Scientist: The target is Cas6/Cse3/CasE from Methanomassiliicoccales, a type I-E CRISPR-associated protein.

Its sequence is MYLSRVELNPYRRETMRALRSPEIMHAAVMASFPSSASGGDRILWRIDRVGAATYLLVQSARKPDFHHIVDQFGRPECDSAWDCLDYDGFLSKIENGQVWRFRLAANPVHSVMDPEHREGARGKVCGHVTAEQQTKWLLDRCGKHGFSIVGSEEEPNVRIVFREVSKFRRGDAQVTINRAVFEGVLRVEDADALRLAMSGGIGKAKAYGCGLLTLAR

The starting minibinder is MTLKEIAEFAANELGFDFEEVKVGLTVYGFSPDESSKEDRKFFKKLKKAAKAGNKKAKKALKKLER

Where does it sit?

Colleague: Mostly its second helix lies against the target's strands, which carry Leu3, Arg5, Asp83, Leu85, Trp100, Arg101 and Arg103, and a helical stretch with Tyr87, Phe90 and Lys93. The target's last residues, Thr214 to Arg217, complete the site. All structures and effects here are computed predictions, and none is measured.

Scientist: Does D17N/R66K impair binding?

Colleague: Yes, predicted binding is impaired. The binder's loop residue Asp17 forms a salt bridge with the target's Lys93, which neutral Asn17 only grazes. Lys66 keeps the old arginine's bridge to the target's Glu7, so the lost negative charge is the likelier cause.

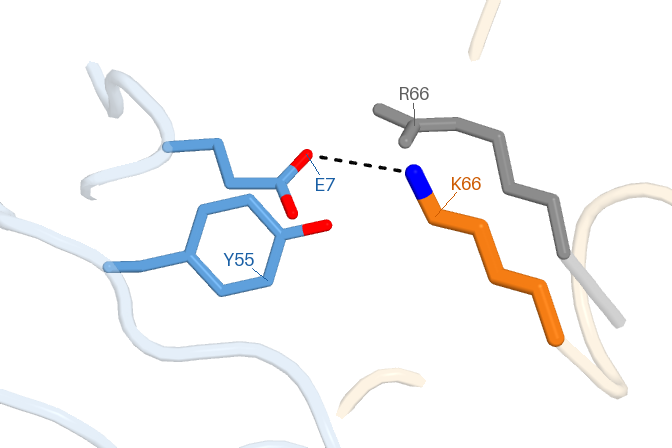
R66K near the target's Glu7 and Tyr55, with the old side chain gray, the new one orange and target residues blue. The close-ups each come from a single predicted structure, whose polar contacts are dashed; the description keeps to bonds found in a majority of the models.

Scientist: Is the effect of L3Y/E20N/E34W on affinity positive, negative, or null?

Colleague: Strongly negative in the prediction, with no reliable placement of the binder. Originally its Leu3 touches the target's Asp83, while Glu20 lies against the target's Lys93 and Trp100 and pairs with Arg217. Asparagine cannot supply that charge, though the two new aromatics may also contribute.

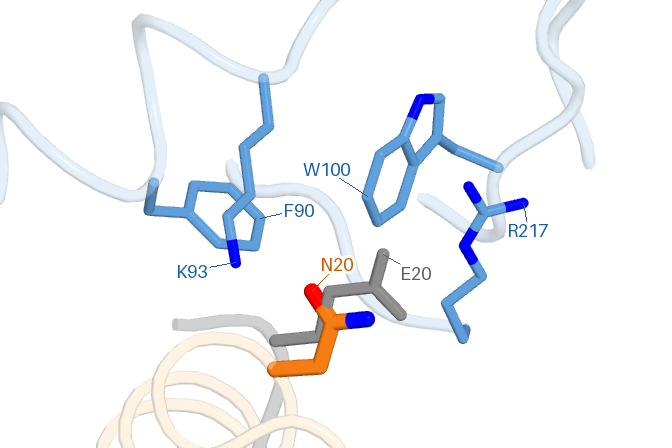
E20N beside the target's Phe90, Lys93, Trp100 and Arg217.

Scientist: What does K4V/T26D do to affinity?

Colleague: It lowers predicted affinity sharply, leaving the bound arrangement uncertain. The binder's Lys4 hardly reaches the target, but Thr26, in the second helix, rests on the target's Leu3, Arg5 and Leu85. A carboxylate may be costly to bury beside those leucines.

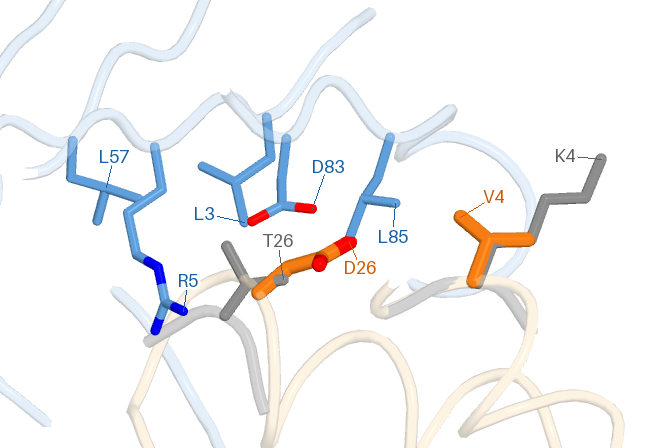
T26D and K4V overlaid on the earlier pose, near the target's Leu3, Arg5, Asp83 and Leu85.

Scientist: Does E19D/E20R weaken binding?

Colleague: Yes, severely in the model, which finds no convincing pose. The binder's Glu19 normally hydrogen-bonds to the backbone of the target's Phe90, and aspartate has less reach. Arg20 would also put a positive charge beside the target's Lys93 and Arg217.

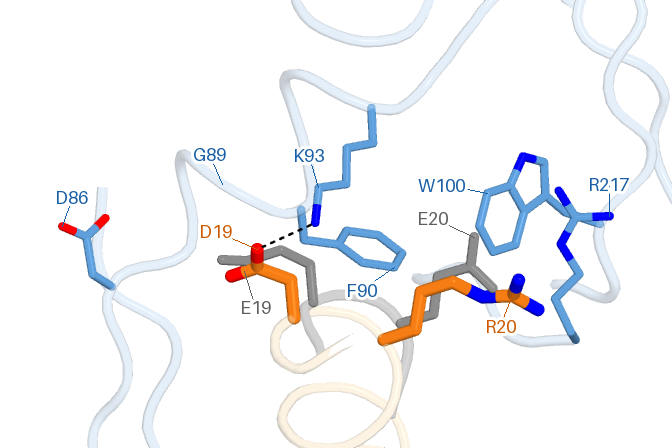
E19D and E20R with the target's Phe90, Lys93, Trp100 and Arg217.

Scientist: Is E19Y/L25M positive, negative, or null?

Colleague: Null, with predicted affinity about level. Tyr19 gives up the hydrogen bond and the target's Lys93, but stays against Gly89 and Phe90 and reaches Leu85, perhaps compensating. Met25 still bonds to the target's Arg5 through its backbone, which needs no particular side chain. The starting design remains the best design so far.

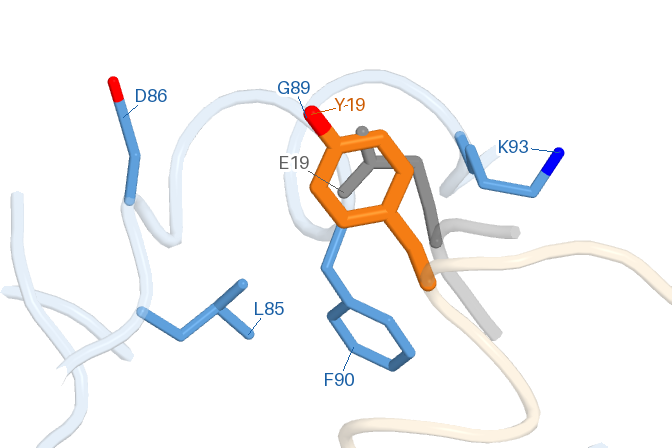
E19Y alongside the target's Leu85, Gly89, Phe90 and Lys93.

Scientist: What does L25S/E34L/E38G do?

Colleague: It greatly lowers expected affinity, and no dependable pose emerges. Glycine removes the side chain that the binder's third helix lays against the target's Arg217, while Glu34 has no lasting contact to lose. Serine and glycine also favor helices less than the residues they replace, so the binder's fold may suffer.

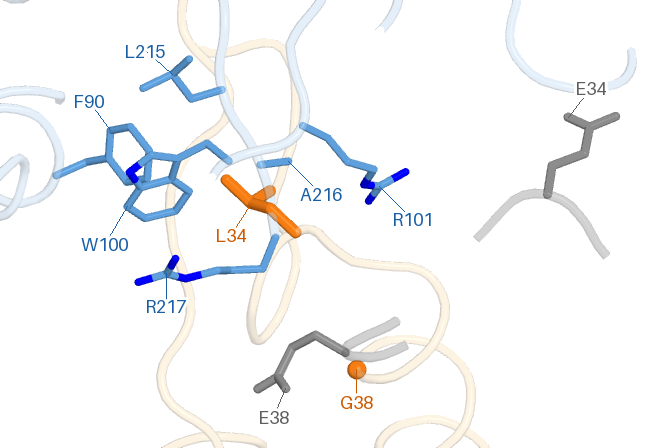
E38G and E34L overlaid on the earlier pose, near the target's Trp100, Arg101 and Arg217.

Scientist: Does E19K/E20R impair binding?

Colleague: Yes, predicted binding is much weaker, without a trustworthy complex. Two binder acids become bases facing the target's Lys93 and Arg217, so repulsion is plausible. Both mutants with Arg20 fare badly, although neither tests it alone.

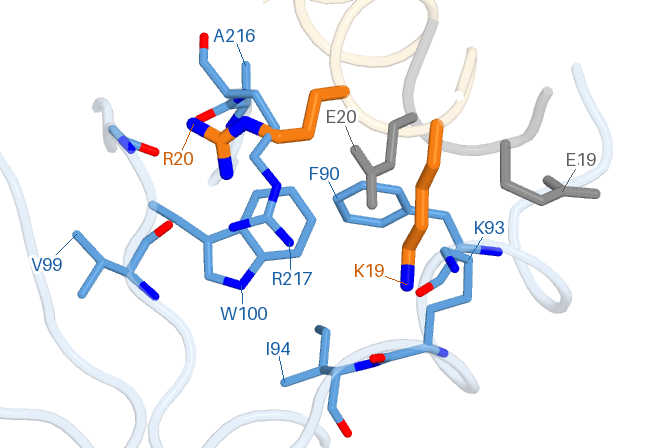
E20R and E19K overlaid on the earlier pose, near the target's Phe90, Lys93, Trp100 and Arg217.

Scientist: Is the effect of L3N/Y28F positive, negative, or null?

Colleague: Positive in the prediction, making this the best design so far. The binder's Tyr28 sits among the target's Arg101, Arg103 and Ala216, hydrogen-bonding to the Phe102 backbone. Phe28 loses that bond but adds packing against Phe102, Thr214 and Leu215, so the ring may settle better without its hydroxyl. Asn3 only brushes the target's Arg5 and Asp83. Both substitutions carry forward, and either could be helping.

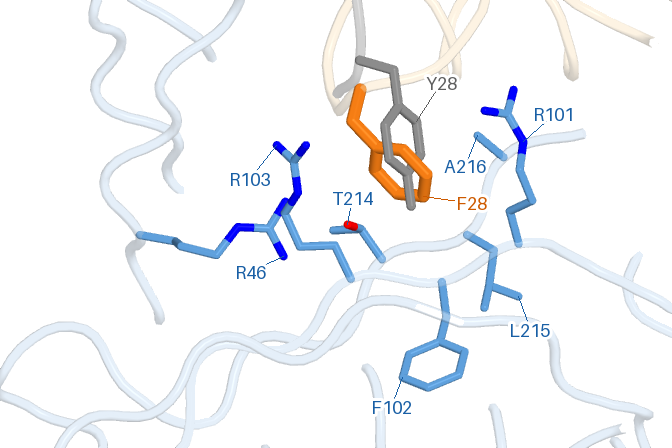
Y28F among the target's Arg101, Phe102, Arg103, Thr214, Leu215 and Ala216.

Scientist: What does T26E/V27L/D39Q do to affinity?

Colleague: It lowers modelled affinity steeply, and the binder's position becomes unclear. Position 26 again brings an acid to the target's leucines. Leu27 adds bulk where valine meets the target's Thr214, and Gln39 cannot keep the salt bridge to Arg101. Any of these could hurt.

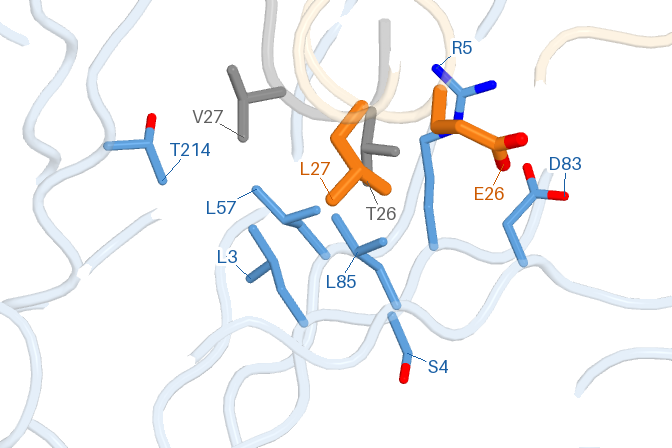
V27L and T26E near the target's Leu3, Arg5, Leu85 and Thr214.

Scientist: Does V27W/F28W/S36D impair binding?

Colleague: Yes, predicted binding drops heavily, with no credible pose. The binder's Val27 and Phe28 already lie against the target's last strand, and adjacent tryptophans may not fit. Asp36 replaces a loop serine that hydrogen-bonds to the target's Arg101, but any charge attraction fails to rescue this mutant.

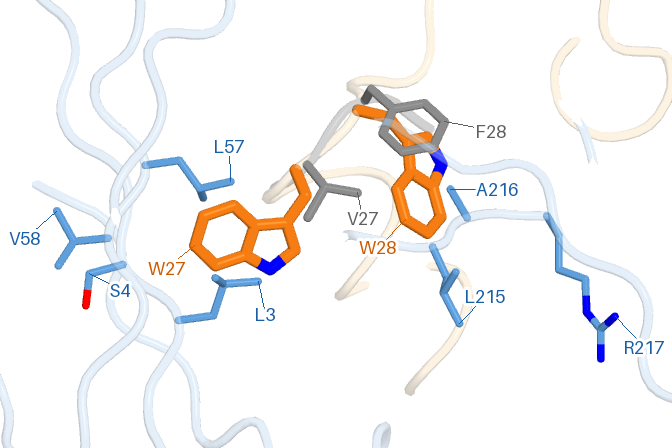
F28W and V27W overlaid on the earlier pose, near the target's Leu3, Leu215, Ala216 and Arg217.

Scientist: Is F28L/R66G positive, negative, or null?

Colleague: Very negative in the model, which cannot place the binder reliably. The binder's Arg66 has no persistent contact in the best design so far, so suspicion falls on Leu28. It is hydrophobic but lacks the flat ring that lies between the target's Arg101 and Arg103.

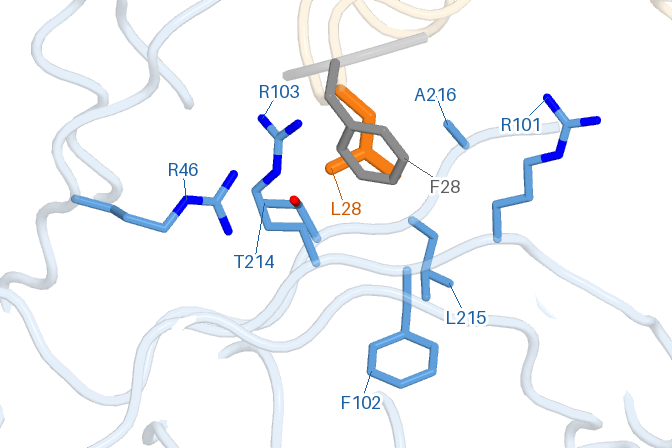
F28L beside the target's Arg101, Arg103, Thr214 and Ala216.

Scientist: What does S31T/R66A do?

Colleague: It lowers predicted affinity a great deal. Neither binder loop position holds a steady contact before or after. The binder's Phe28 slips from the target's Thr214 and Leu215 while Val27 regains a backbone bond to Arg103, but these shifts hardly explain so large a drop. It also leaves open whether replacing Arg66 hurts the previous mutant.

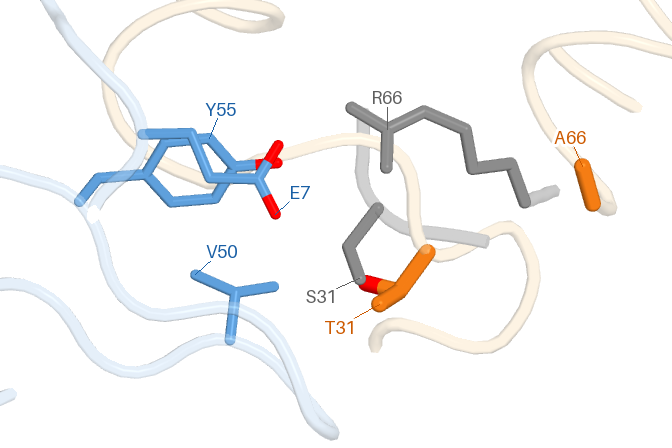
R66A and S31T with the target's Glu7, Val50 and Tyr55.

Scientist: Does E19D/E38K impair binding?

Colleague: Yes, it is predicted to be far weaker. Asp19 gains a salt bridge to the target's Lys93 but loses the backbone bond to Phe90. Lys38 puts a positive charge close to the target's Arg217, and the binder's Glu20 stops packing there. Repulsion is a plausible cause, though shortening residue 19 may matter too.

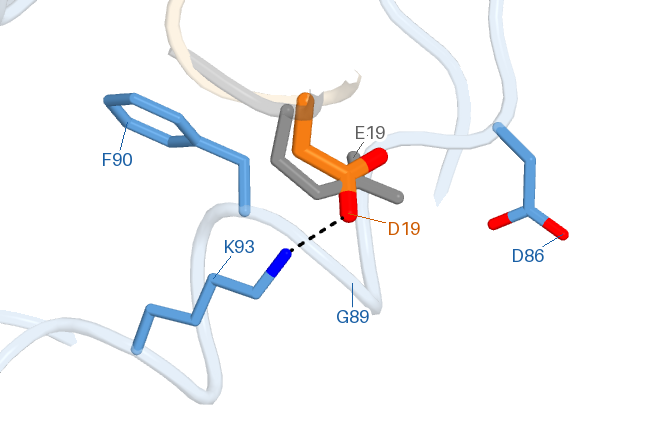
E19D near the target's Gly89, Phe90 and Lys93.

Scientist: Is the effect of K22F/T26L/S36N positive, negative, or null?

Colleague: Positive for predicted affinity, so all three enter the best design so far. Phe22 loses lysine's bond to the target's Asp86 backbone but covers Asp83 as well as Leu85. Leu26 keeps the backbone bond to the target's Arg5 and packs against Arg5 and Asp83. Asn36 still touches the target's Arg101, without serine's hydrogen bond, and the binder's Glu19 now pairs with Lys93. More nonpolar cover over the strands may explain the gain, but no substitution is isolated.

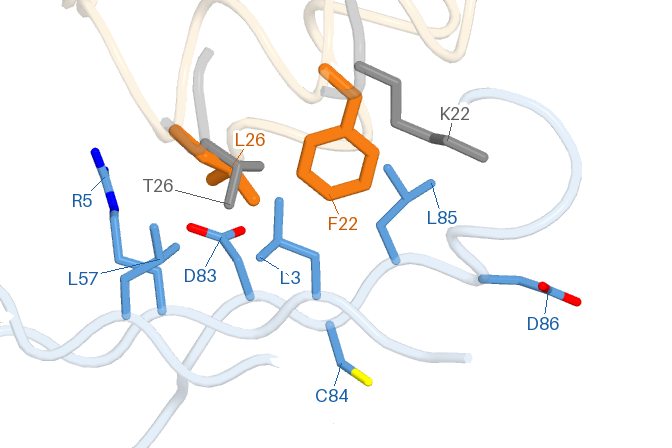
T26L and K22F against the target's Leu3, Arg5, Asp83 and Leu85.

Scientist: What does E34S/E38Y do to affinity?

Colleague: It raises predicted affinity, and this becomes the best design so far. Tyr38 lies against the target's Arg217 as glutamate does, and an aromatic face can pair well with arginine's flat, charged group. Ser34 just skims the target's Arg101, while the binder's Leu26 picks up the target's Leu3. The credit may be shared.

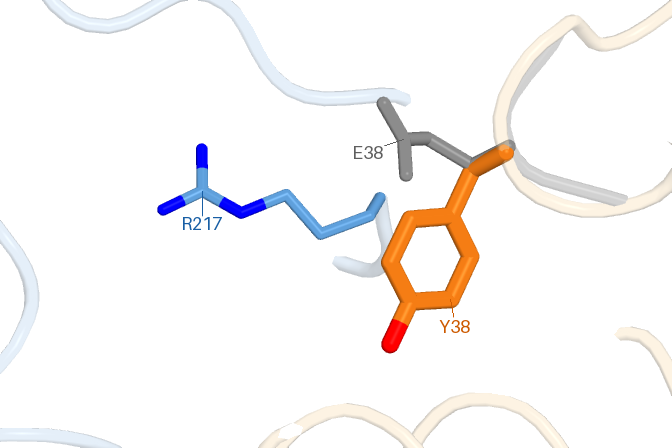
E38Y next to the target's Arg217.

Scientist: Does E19S/L26A impair binding?

Colleague: Yes, expected binding falls a long way. Ser19 still touches the target's Phe90 but loses Lys93 and its salt bridge. Ala26 keeps the backbone bond to the target's Arg5 yet sheds its packing on Leu3, Arg5 and Asp83. Both side chains are probably too small to fill their places.

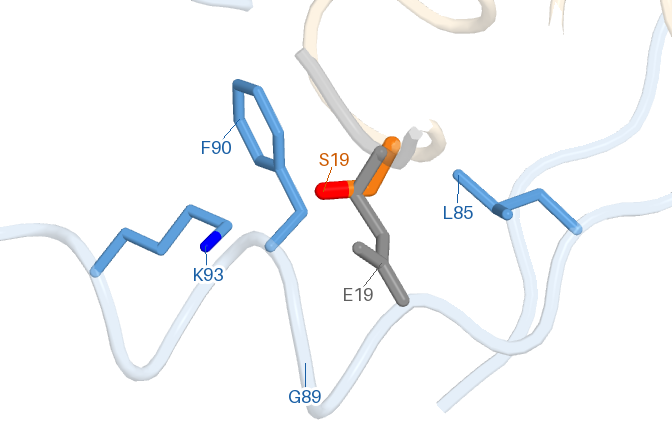
E19S near the target's Leu85, Phe90 and Lys93.

Scientist: Is F22V/V23Y positive, negative, or null?

Colleague: Negative in the prediction, so neither is kept. Val22 holds the target's Leu85 but loses Asp83. Tyr23 keeps valine's contacts with the target's Tyr87 and Phe90, adds Leu3 and Leu85, and hydrogen-bonds to the Asp86 backbone. However, the binder's Asn3, Asp17 and Glu20 lose packing on the target's Asp83, Lys93 and Trp100, respectively. The larger ring may nudge the helix aside.

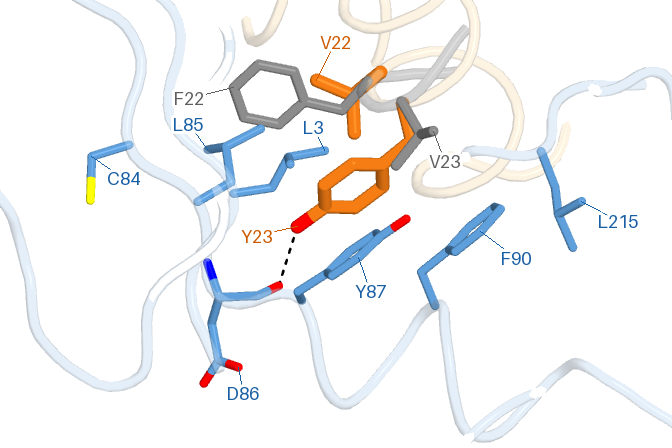
V23Y and F22V with the target's Leu3, Leu85, Asp86, Tyr87 and Phe90.

Scientist: Which design comes out best overall?

Colleague: The one with L3N/K22F/T26L/Y28F/E34S/S36N/E38Y. It is predicted to bind far better than the start, with a confidently modelled interface in which its Asn3 hydrogen-bonds to the target's Asp83.

Its sequence is MTNKEIAEFAANELGFDFEEVFVGLLVFGFSPDSSNKYDRKFFKKLKKAAKAGNKKAKKALKKLER

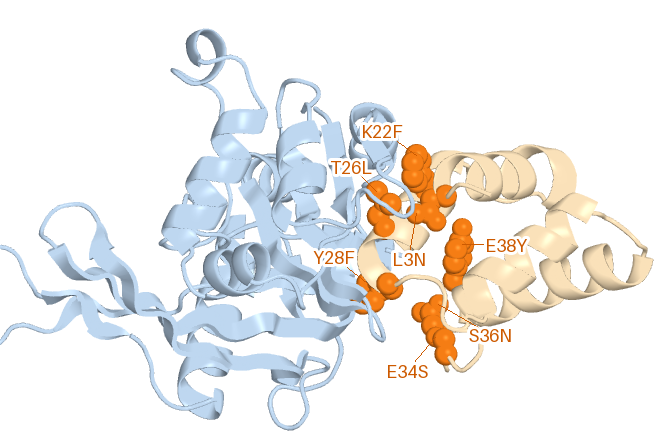
The final complex, with the target pale blue, the binder pale orange and side chains that differ from the start as orange spheres.

Scientist: What does this target want from a binder?

Colleague: The predictions favor a helix with a nonpolar face, flanked by acids. On the binder, that means Phe22 and Leu26 over the target's Leu3, Asp83 and Leu85, compact valines at 23 and 27, and Phe28 between the target's Arg101 and Arg103. The backbone at binder positions 25 to 27 bonds to the target's Arg5 and Arg103.

Around that face, they favor the binder's Asp17 and Glu19 toward the target's Lys93, Glu20 and Tyr38 toward Arg217, and Asp39 toward Arg101. Position 19 also appears to tolerate tyrosine.

They disfavor mutants with positive charges at binder positions 19, 20 or 38, short side chains at 19, acids or alanine at 26, extra bulk at 23 or 27, and leucine or tryptophan at 28. Replacing Arg66 also accompanies losses, though its role is unclear. Because the substitutions come in groups, each individual preference remains an inference.